The binder covers a largely hydrophobic surface of tRNA (Cmo5U34)-methyltransferase from Clostridium, where an exposed strand runs between helices and charged side chains line the rim. The binder is a 92-residue miniprotein. All structures and outcomes described here come from prediction, and none from measurement.

Target sequence: MDSENFMNNKYDKCINEWNDIFSKEVPNAPTKSTSGNEVFDKGIKWICTGTKKIIDFGCGNGTALFLCAINGTQYNIGIDLSEKGIESAKKRAEQMLKGEFHFVQGSIDILKNIDDSYVDAVILSNIIDNLYPDDTEVLINEVEHWCSENGKHCLKKVMQ

Starting design: MKSYAEILKELLEIFEKTDPKNPPVFIFLRYDKEDGLFKVFLVIDGQVIEFQFPREDKKNLIEIIELVKLAVSSDEGLEEFKKPYEKVKKEN

Predicted complex (target, then binder):
Amino acid sequence: MDSENFMNNKYDKCINEWNDIFSKEVPNAPTKSTSGNEVFDKGIKWICTGTKKIIDFGCGNGTALFLCAINGTQYNIGIDLSEKGIESAKKRAEQMLKGEFHFVQGSIDILKNIDDSYVDAVILSNIIDNLYPDDTEVLINEVEHWCSENGKHCLKKVMQ
Amino acid sequence: MKSYAEILKELLEIFEKTDPKNPPVFIFLRYDKEDGLFKVFLVIDGQVIEFQFPREDKKNLIEIIELVKLAVSSDEGLEEFKKPYEKVKKEN
Repeated sequence: MDSENFMNNKYDKCINEWNDIFSKEVPNAPTKSTSGNEVFDKGIKWICTGTKKIIDFGCGNGTALFLCAINGTQYNIGIDLSEKGIESAKKRAEQMLKGEFHFVQGSIDILKNIDDSYVDAVILSNIIDNLYPDDTEVLINEVEHWCSENGKHCLKKVMQ
Repeated sequence: MKSYAEILKELLEIFEKTDPKNPPVFIFLRYDKEDGLFKVFLVIDGQVIEFQFPREDKKNLIEIIELVKLAVSSDEGLEEFKKPYEKVKKEN
């Protein structure tokens, strides 16, 4: 088995495992500003300070972004490979009292299609499961572009 | 601002306290155009390291992310991480 086939099998296995997890959950949105994990909560507060628009790459069922919205972010974009995760995130978003949410099922290639998006911050969630080899450079280049100002990309192309 | 060598040293200390069975890893990342810095709050197995790089050094940020992925994936990956750390340590 060559390395390309091995890496593809790893990611397919991760997607299937996450789909199983998310398909079994009851999709309730959080009502508290914290997750209960002290270190993760510090990261959420750290990234939300002065942040209006945020992307979570590897968002799963959206928990990080719902916490961000409760902590003050206005525009919250979630990207995940798991179809069932995105399904759950969309249902949970309907229950949220704060924030606008856009959840997209997809991979790193979606980021290349985000044109006019202005983004203040990015969360890279579960990077072992979600960030393929060689995708790190693509992601960092897109973060530089999104966060730097008027190089905004239109997330609408991906979400339409 | 931490040097690349200081970041690798702190990461090694984190990895030595980390269960090598694929710990959770999260990166909270901003690029602040006013000072031209990538600013990072990195979480590995409940442990935190904060650091930043100027825009012109984004290659170092990319390398650190890849080294973290390598080091937390297996004992072999951790040994591969130690090679760049030892090289940087000897140069100091």

The binder's first strand pairs with the target backbone from Val122 to Ile127. On one side, its sheet covers target Val39, Phe40 and Trp46. On the other, its second helix lies along target Thr136, Ile140 and Glu144. Each trial is made from, and compared with, the best design so far, called the reference.

## Trial 1: positions 29 and 65

What follows from changing leucine 29 to proline and isoleucine 65 to valine? The design ranks far worse. In the reference, first-strand Leu29 hydrogen-bonds to the backbone of target Val122, while second-helix Ile65 rests against target Thr136 and Ile140. The variant cannot be placed reliably, so its contacts are unknown. Proline lacks an amide hydrogen and plausibly disrupts strand pairing, though the smaller valine may contribute.

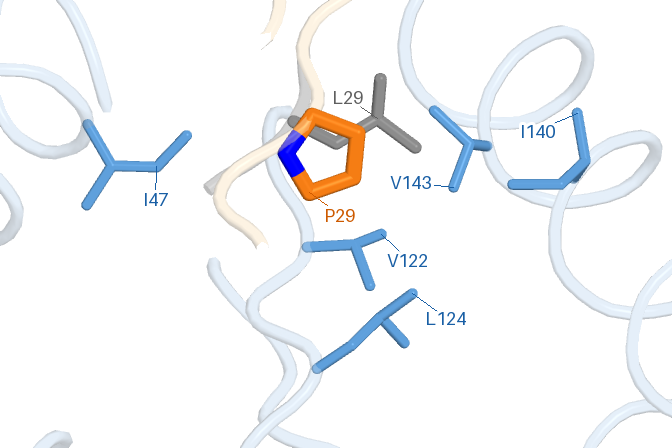
Leucine 29 to proline, with the old side chain gray, the new one orange, and target residues including Val122 and Val143 blue. These views use one predicted model apiece and draw its polar contacts as dashes; the discussion ignores those that don't recur across predictions.

## Trial 2: positions 26 and 69

How does the binder fare with phenylalanine 26 to asparagine and lysine 69 to serine? Predicted affinity is about the same, and the reference stays. On the first strand, Asn26 keeps contact with target Phe40 but loses Ser125. On the second helix, Ser69 gives up hydrogen bonds to target Tyr132 and Thr136 but bonds to the backbone of Ile128 and Leu131, which may compensate.

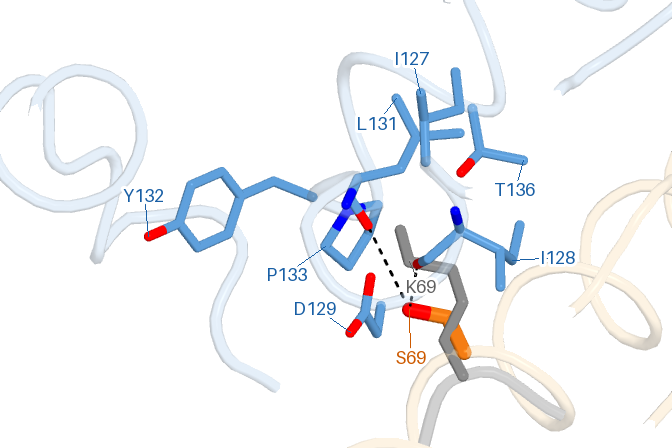
Lysine 69 to serine, beside target Ile128, Leu131, Tyr132 and Thr136.

## Trial 3: positions 39 and 45

What do lysine 39 to aspartate and aspartate 45 to glutamate do? The modelled interface improves, and this design becomes the reference. Second-strand residue 39 lies against target Trp46 before and after, and loop residue 45 has no lasting contact in either form. The contacts do not explain the gain, although reversing the charge at 39 might suit nearby target lysines.

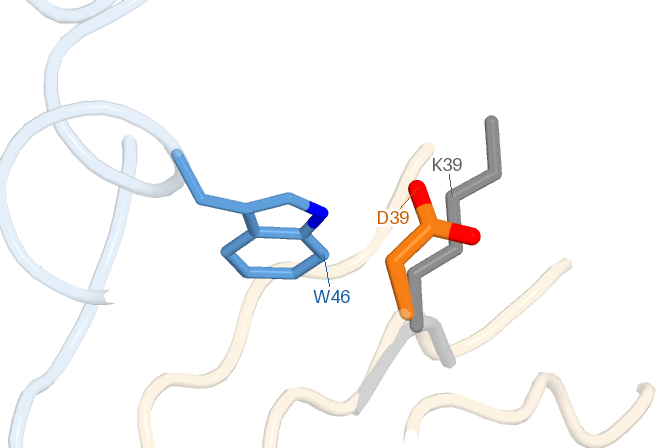
Lysine 39 to aspartate, next to target Trp46.

## Trial 4: positions 26, 30 and 52

What comes of combining phenylalanine 26 to asparagine, arginine 30 to phenylalanine and glutamine 52 to glutamate? Predicted affinity is higher, and all three substitutions pass into the new reference.

Asn26 trades the ring's packing around target Phe40 for a hydrogen bond to the backbone of target Asn126. Along the same strand, Arg30 bonds to the backbone of target Trp46 and Thr49, whereas Phe30 lies against Trp46, Ala121 and Lys152, whose nonpolar parts can accommodate a ring. On the third strand, Glu52 forms a salt bridge with target Lys156, where glutamine has no steady partner. Both packing and charge pairing could help, but their shares cannot be separated.

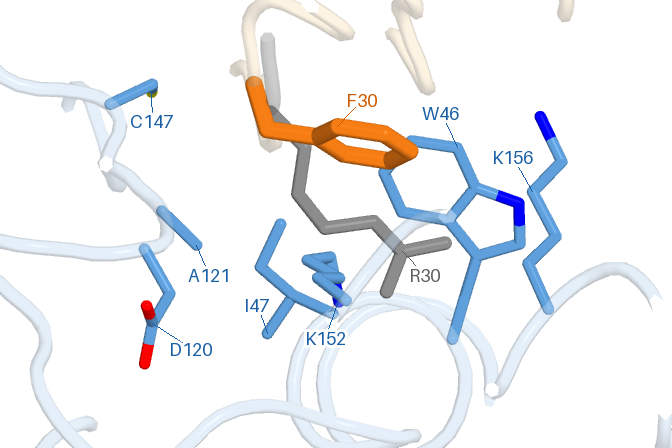
Arginine 30 to phenylalanine, among target Trp46, Ala121 and Lys152.

## Trial 5: positions 23 and 38

Where do proline 23 to valine and phenylalanine 38 to tryptophan leave the design? It ranks far worse. Loop residue 23 only grazes target Ile128 either way. Second-strand Trp38 keeps the contacts with target Ile140 and Glu144 and adds Val143, but binder Asp32 and Glu34 lose interactions with target His153. The larger ring may displace this neighboring segment, and removing proline may loosen its loop.

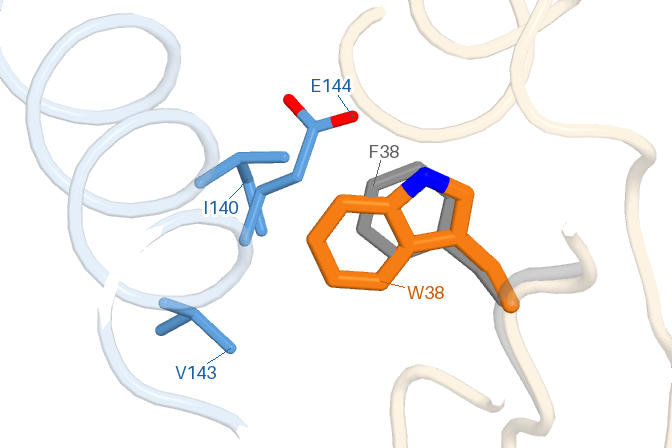
Phenylalanine 38 to tryptophan, against target Ile140, Val143 and Glu144.

## Trial 6: positions 27 and 38

What if isoleucine 27 to leucine accompanies phenylalanine 38 to tryptophan? The modelled interface deteriorates sharply. First-strand Leu27 preserves backbone pairing with target Leu124 but no longer touches Ile127. Trp38 again adds target Val143, while the salt bridge from binder Glu52 to target Lys156 disappears. Altered branching at 27 and added bulk at 38 could both disturb the fit.

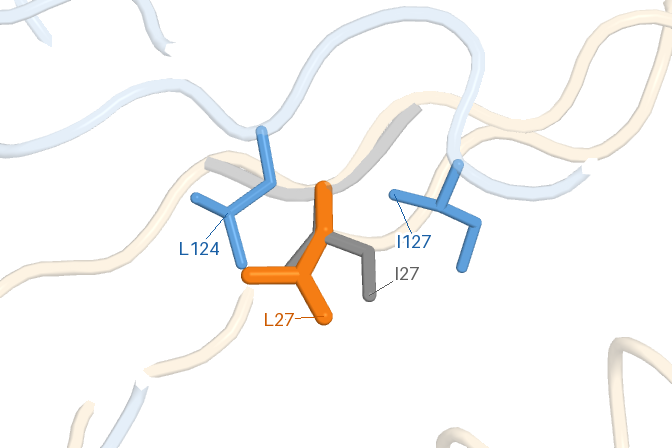
Isoleucine 27 to leucine, with target Leu124 and Ile127.

## Trial 7: positions 38 and 66

How does phenylalanine 38 to tryptophan fare alongside glutamate 66 to glutamine? Predicted affinity is much lower. On the second helix, Gln66 exchanges a hydrogen bond to target Thr136 for one to the backbone of Pro133. Trp38 reaches target Val143 as binder Leu29 loses it. Three large setbacks with different partners make tryptophan the likely cause, although it is not tested alone.

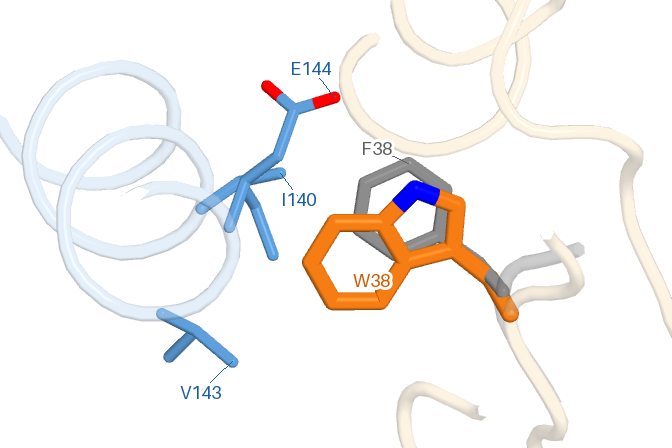
Phenylalanine 38 to tryptophan, facing target Ile140, Val143 and Glu144.

## Trial 8: positions 29 and 58

What is the effect of leucine 29 to tryptophan with lysine 58 to tyrosine? The pair is computed to be strongly unfavorable, and the binder docks differently. Trp29 loses the backbone pairing with target Val122 and meets Leu124, Ile128 and Ile140. Second-helix Tyr58 hydrogen-bonds to target Glu137, abandoning lysine's bond to Asn141 and salt bridge with Glu144. The indole may be too large for the original arrangement, and the lost charge may also matter.

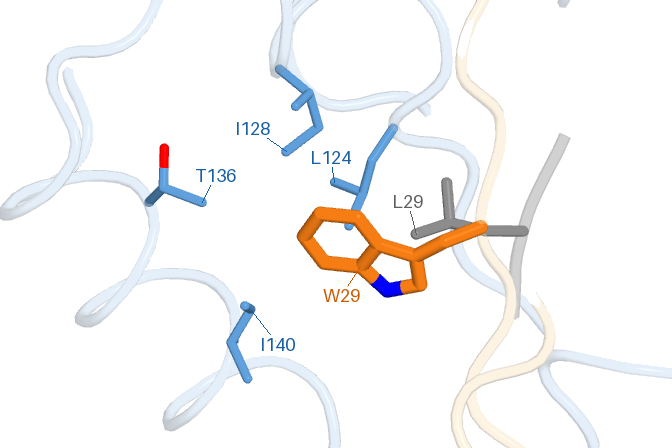
Leucine 29 to tryptophan near target Leu124, Ile128 and Ile140, with the old binder laid onto the new pose.

## Trial 9: positions 24, 33 and 48

What happens with proline 24 to serine, lysine 33 to proline and valine 48 to glycine? The design ranks worse. Loop residue 24 still only brushes target Asn126. In another loop, Pro33 touches target Ser148 but lacks lysine's hydrogen bond to the Cys147 backbone. Third-strand Gly48 gives up most of valine's contact with target Val39. Losing either the hydrogen-bond donor or the hydrophobic cover could account for the decline.

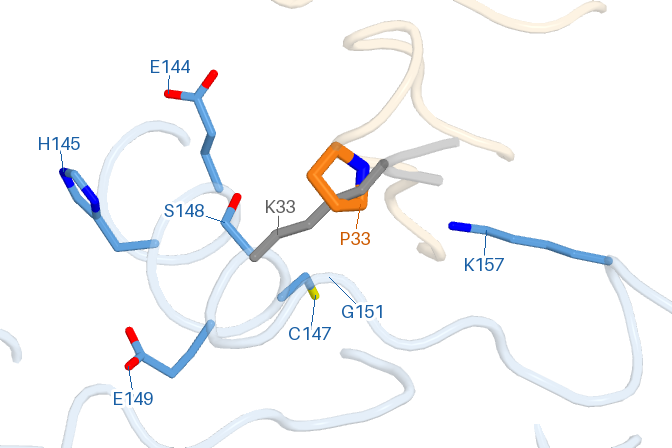
Lysine 33 to proline, beside target Cys147 and Ser148.

## Trial 10: positions 24 and 46

Do proline 24 to threonine and glycine 46 to phenylalanine alter the ranking? It is essentially unchanged, so neither is kept. Thr24 settles more closely against target Asn126, and Phe46 meets target Asn37 where glycine merely skims Val39. Binder Glu34, meanwhile, lets go of target His153. The new loop contacts may be too peripheral to matter, or may just offset that loss.

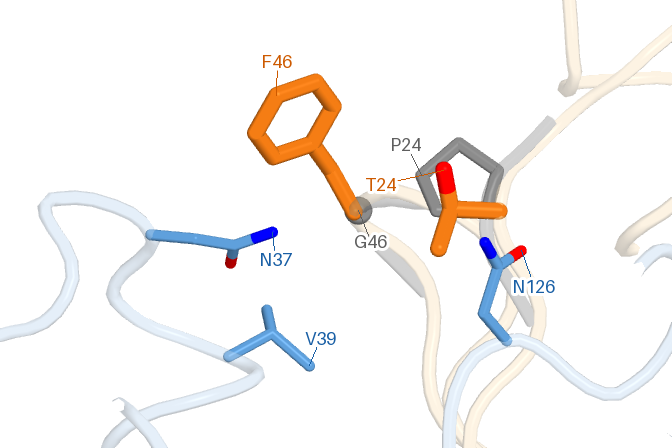
Glycine 46 to phenylalanine and proline 24 to threonine, with target Asn37, Val39 and Asn126.

## Trial 11: positions 30 and 66

How does the design respond to phenylalanine 30 to lysine and glutamate 66 to glutamine? Predicted affinity is lower. Lys30 bonds to the backbone of target Trp46 and Thr49, much like the original arginine, and loses the ring's contacts with Ala121 and Lys152. Gln66 again moves its hydrogen bond from target Thr136 to Pro133. Together with trial 4, this suggests that a ring suits position 30, though Gln66 may share the blame.

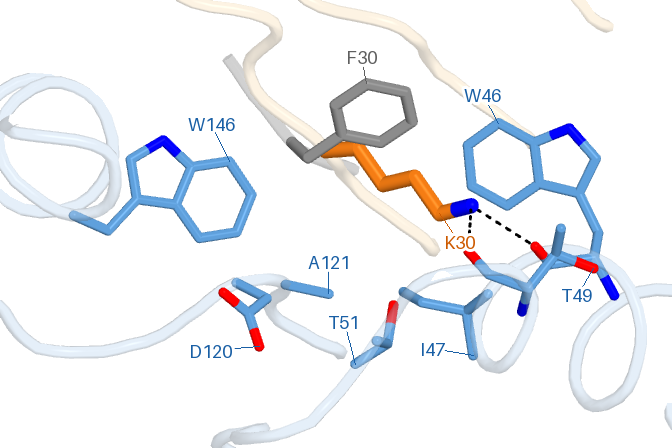
Phenylalanine 30 to lysine, near target Trp46, Ile47, Thr49 and Ala121.

## Trial 12: positions 33 and 43

What results from lysine 33 to proline with valine 43 to tyrosine? The modelled interface deteriorates severely, and the binder shifts. Pro33 touches target Cys147 without the former hydrogen bond. Second-strand Val43 sits against target Val39, whereas Tyr43 finds no stable partner, and binder Val25 loses its backbone pairing with target Asn126 and Ile127. Tyrosine may not fit valine's space, but proline's role remains unresolved.

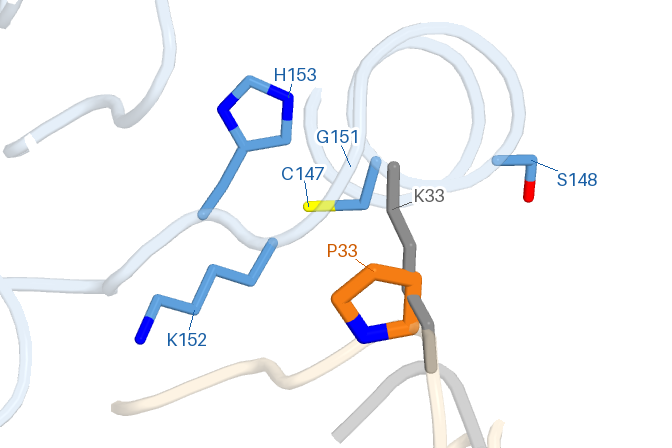
Lysine 33 to proline near target Cys147, Ser148 and His153, with the old binder superimposed on the new pose.

## Trial 13: positions 29 and 38

What about leucine 29 to isoleucine and phenylalanine 38 to leucine? These substitutions are computed to be unfavorable. Ile29 retains the backbone bond to target Val122 and contact with Leu124, but stops packing against Val122 and Val143. Leu38 loses the ring's steady hold on target Ile140 and Glu144. Both remain hydrophobic, so shape and reach appear to matter.

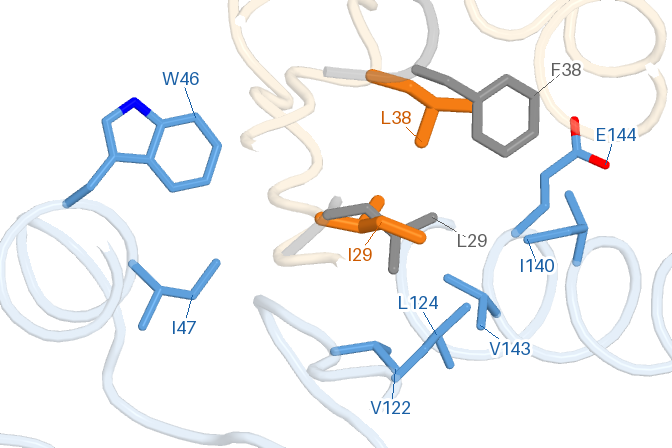
Leucine 29 to isoleucine and phenylalanine 38 to leucine, with target Val122, Leu124, Ile140, Val143 and Glu144.

## Trial 14: positions 38 and 47

How do phenylalanine 38 to methionine and glutamine 47 to leucine compare with the reference? Predicted affinity is far lower. Met38 loses target Ile140 and only brushes Val143 and Glu144, while third-strand Leu47 loses a faint contact with target Val39. Binder Val25 and Ile27 also part from target Ile127. A flexible chain may support the sheet less well than a ring, though its effect is not isolated.

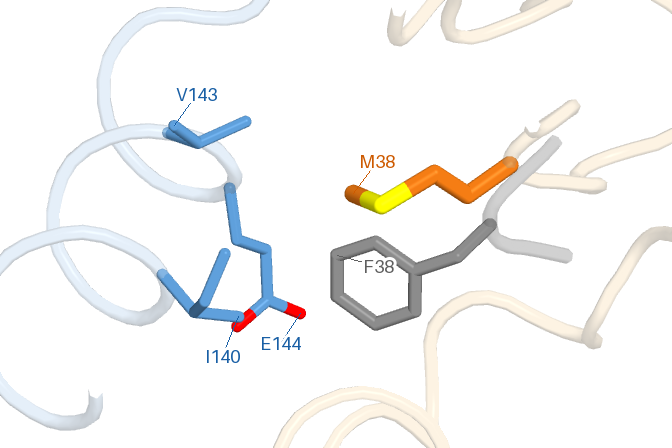
Phenylalanine 38 to methionine, near target Ile140, Val143 and Glu144.

## Trial 15: positions 50, 69 and 92

What do glutamate 50 to tyrosine, lysine 69 to isoleucine and asparagine 92 to glutamate bring? The design ranks about level with the reference, which stays. Third-strand Tyr50 makes fuller contact with target Trp46. Ile69 lies against target Ile127 and Leu131 but cannot donate lysine's hydrogen bond to the latter. Terminal residue 92 has no steady contact either way. Added packing may balance lost polar interactions.

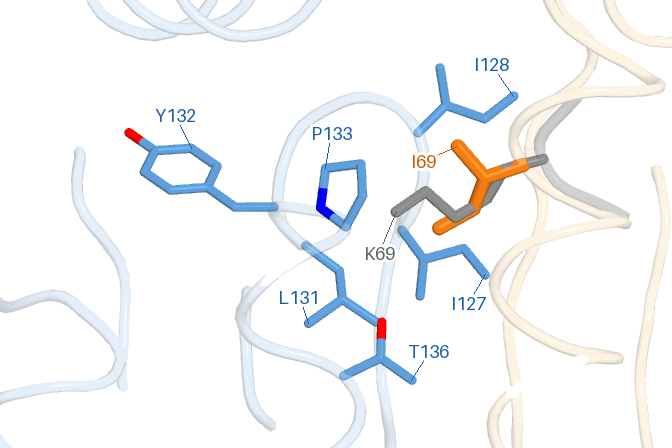
Lysine 69 to isoleucine, beside target Ile127, Ile128 and Leu131.

## Trial 16: positions 26 and 32

What is the outcome of asparagine 26 to alanine and aspartate 32 to serine? This first-strand pair is computed to be highly unfavorable. Ala26 touches target Phe40 but loses the hydrogen bond to Asn126, and Ser32 stays against target His153 without bonding to it. Binder Val25 also loses its backbone pairing, suggesting that one or both original side chains help seat the strand.

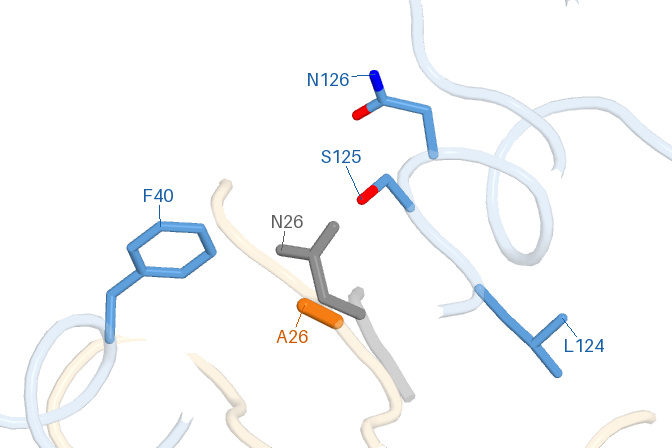
Asparagine 26 to alanine, with target Phe40, Ser125 and Asn126.

## The resulting design

The best design is that of trial 4, which ranks better than the start and carries Asn26, Phe30, Asp39, Glu45 and Glu52. Its interface is predicted with confidence.

Final sequence: MKSYAEILKELLEIFEKTDPKNPPVNIFLFYDKEDGLFDVFLVIEGQVIEFEFPREDKKNLIEIIELVKLAVSSDEGLEEFKKPYEKVKKEN

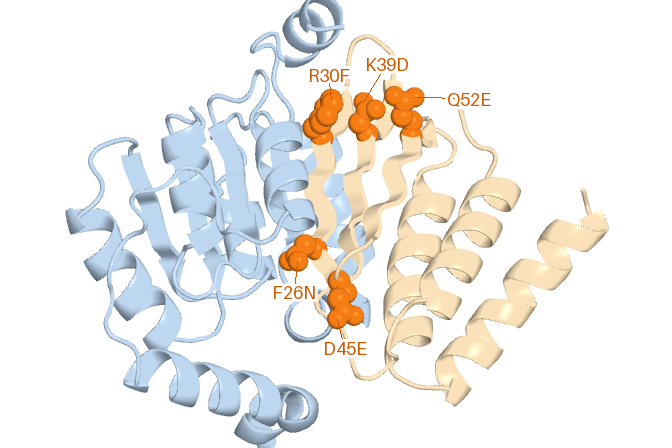
The whole final complex, with the target pale blue, the binder pale orange, and side chains that differ from the start as orange spheres.

## What this target wants

The predictions favor a binder strand that pairs with the target backbone through Val25, Ile27 and Leu29, flanked by closely fitted hydrophobic side chains. Binder Phe28 and Phe41 cover the target helix bearing Trp46, valines 43 and 48 cover target Val39, and binder Phe38, Leu61, Ile62 and Ile65 gather around target Ile140.

At the rim, they favor a ring at binder position 30, hydrogen-bonding side chains at 26 and 32, acids at 39 and 52 facing target Lys156, and bases at 55 and 58 facing target Glu144. Binder positions 24, 46, 50, 69 and 92 appear more tolerant. Because the substitutions come in groups, these individual preferences are inferences.

The models argue against proline at binder positions 29 or 33, extra bulk at 29, 38 or 43, and even conservative replacements for Leu29 and Phe38, since every design that alters either ranks worse.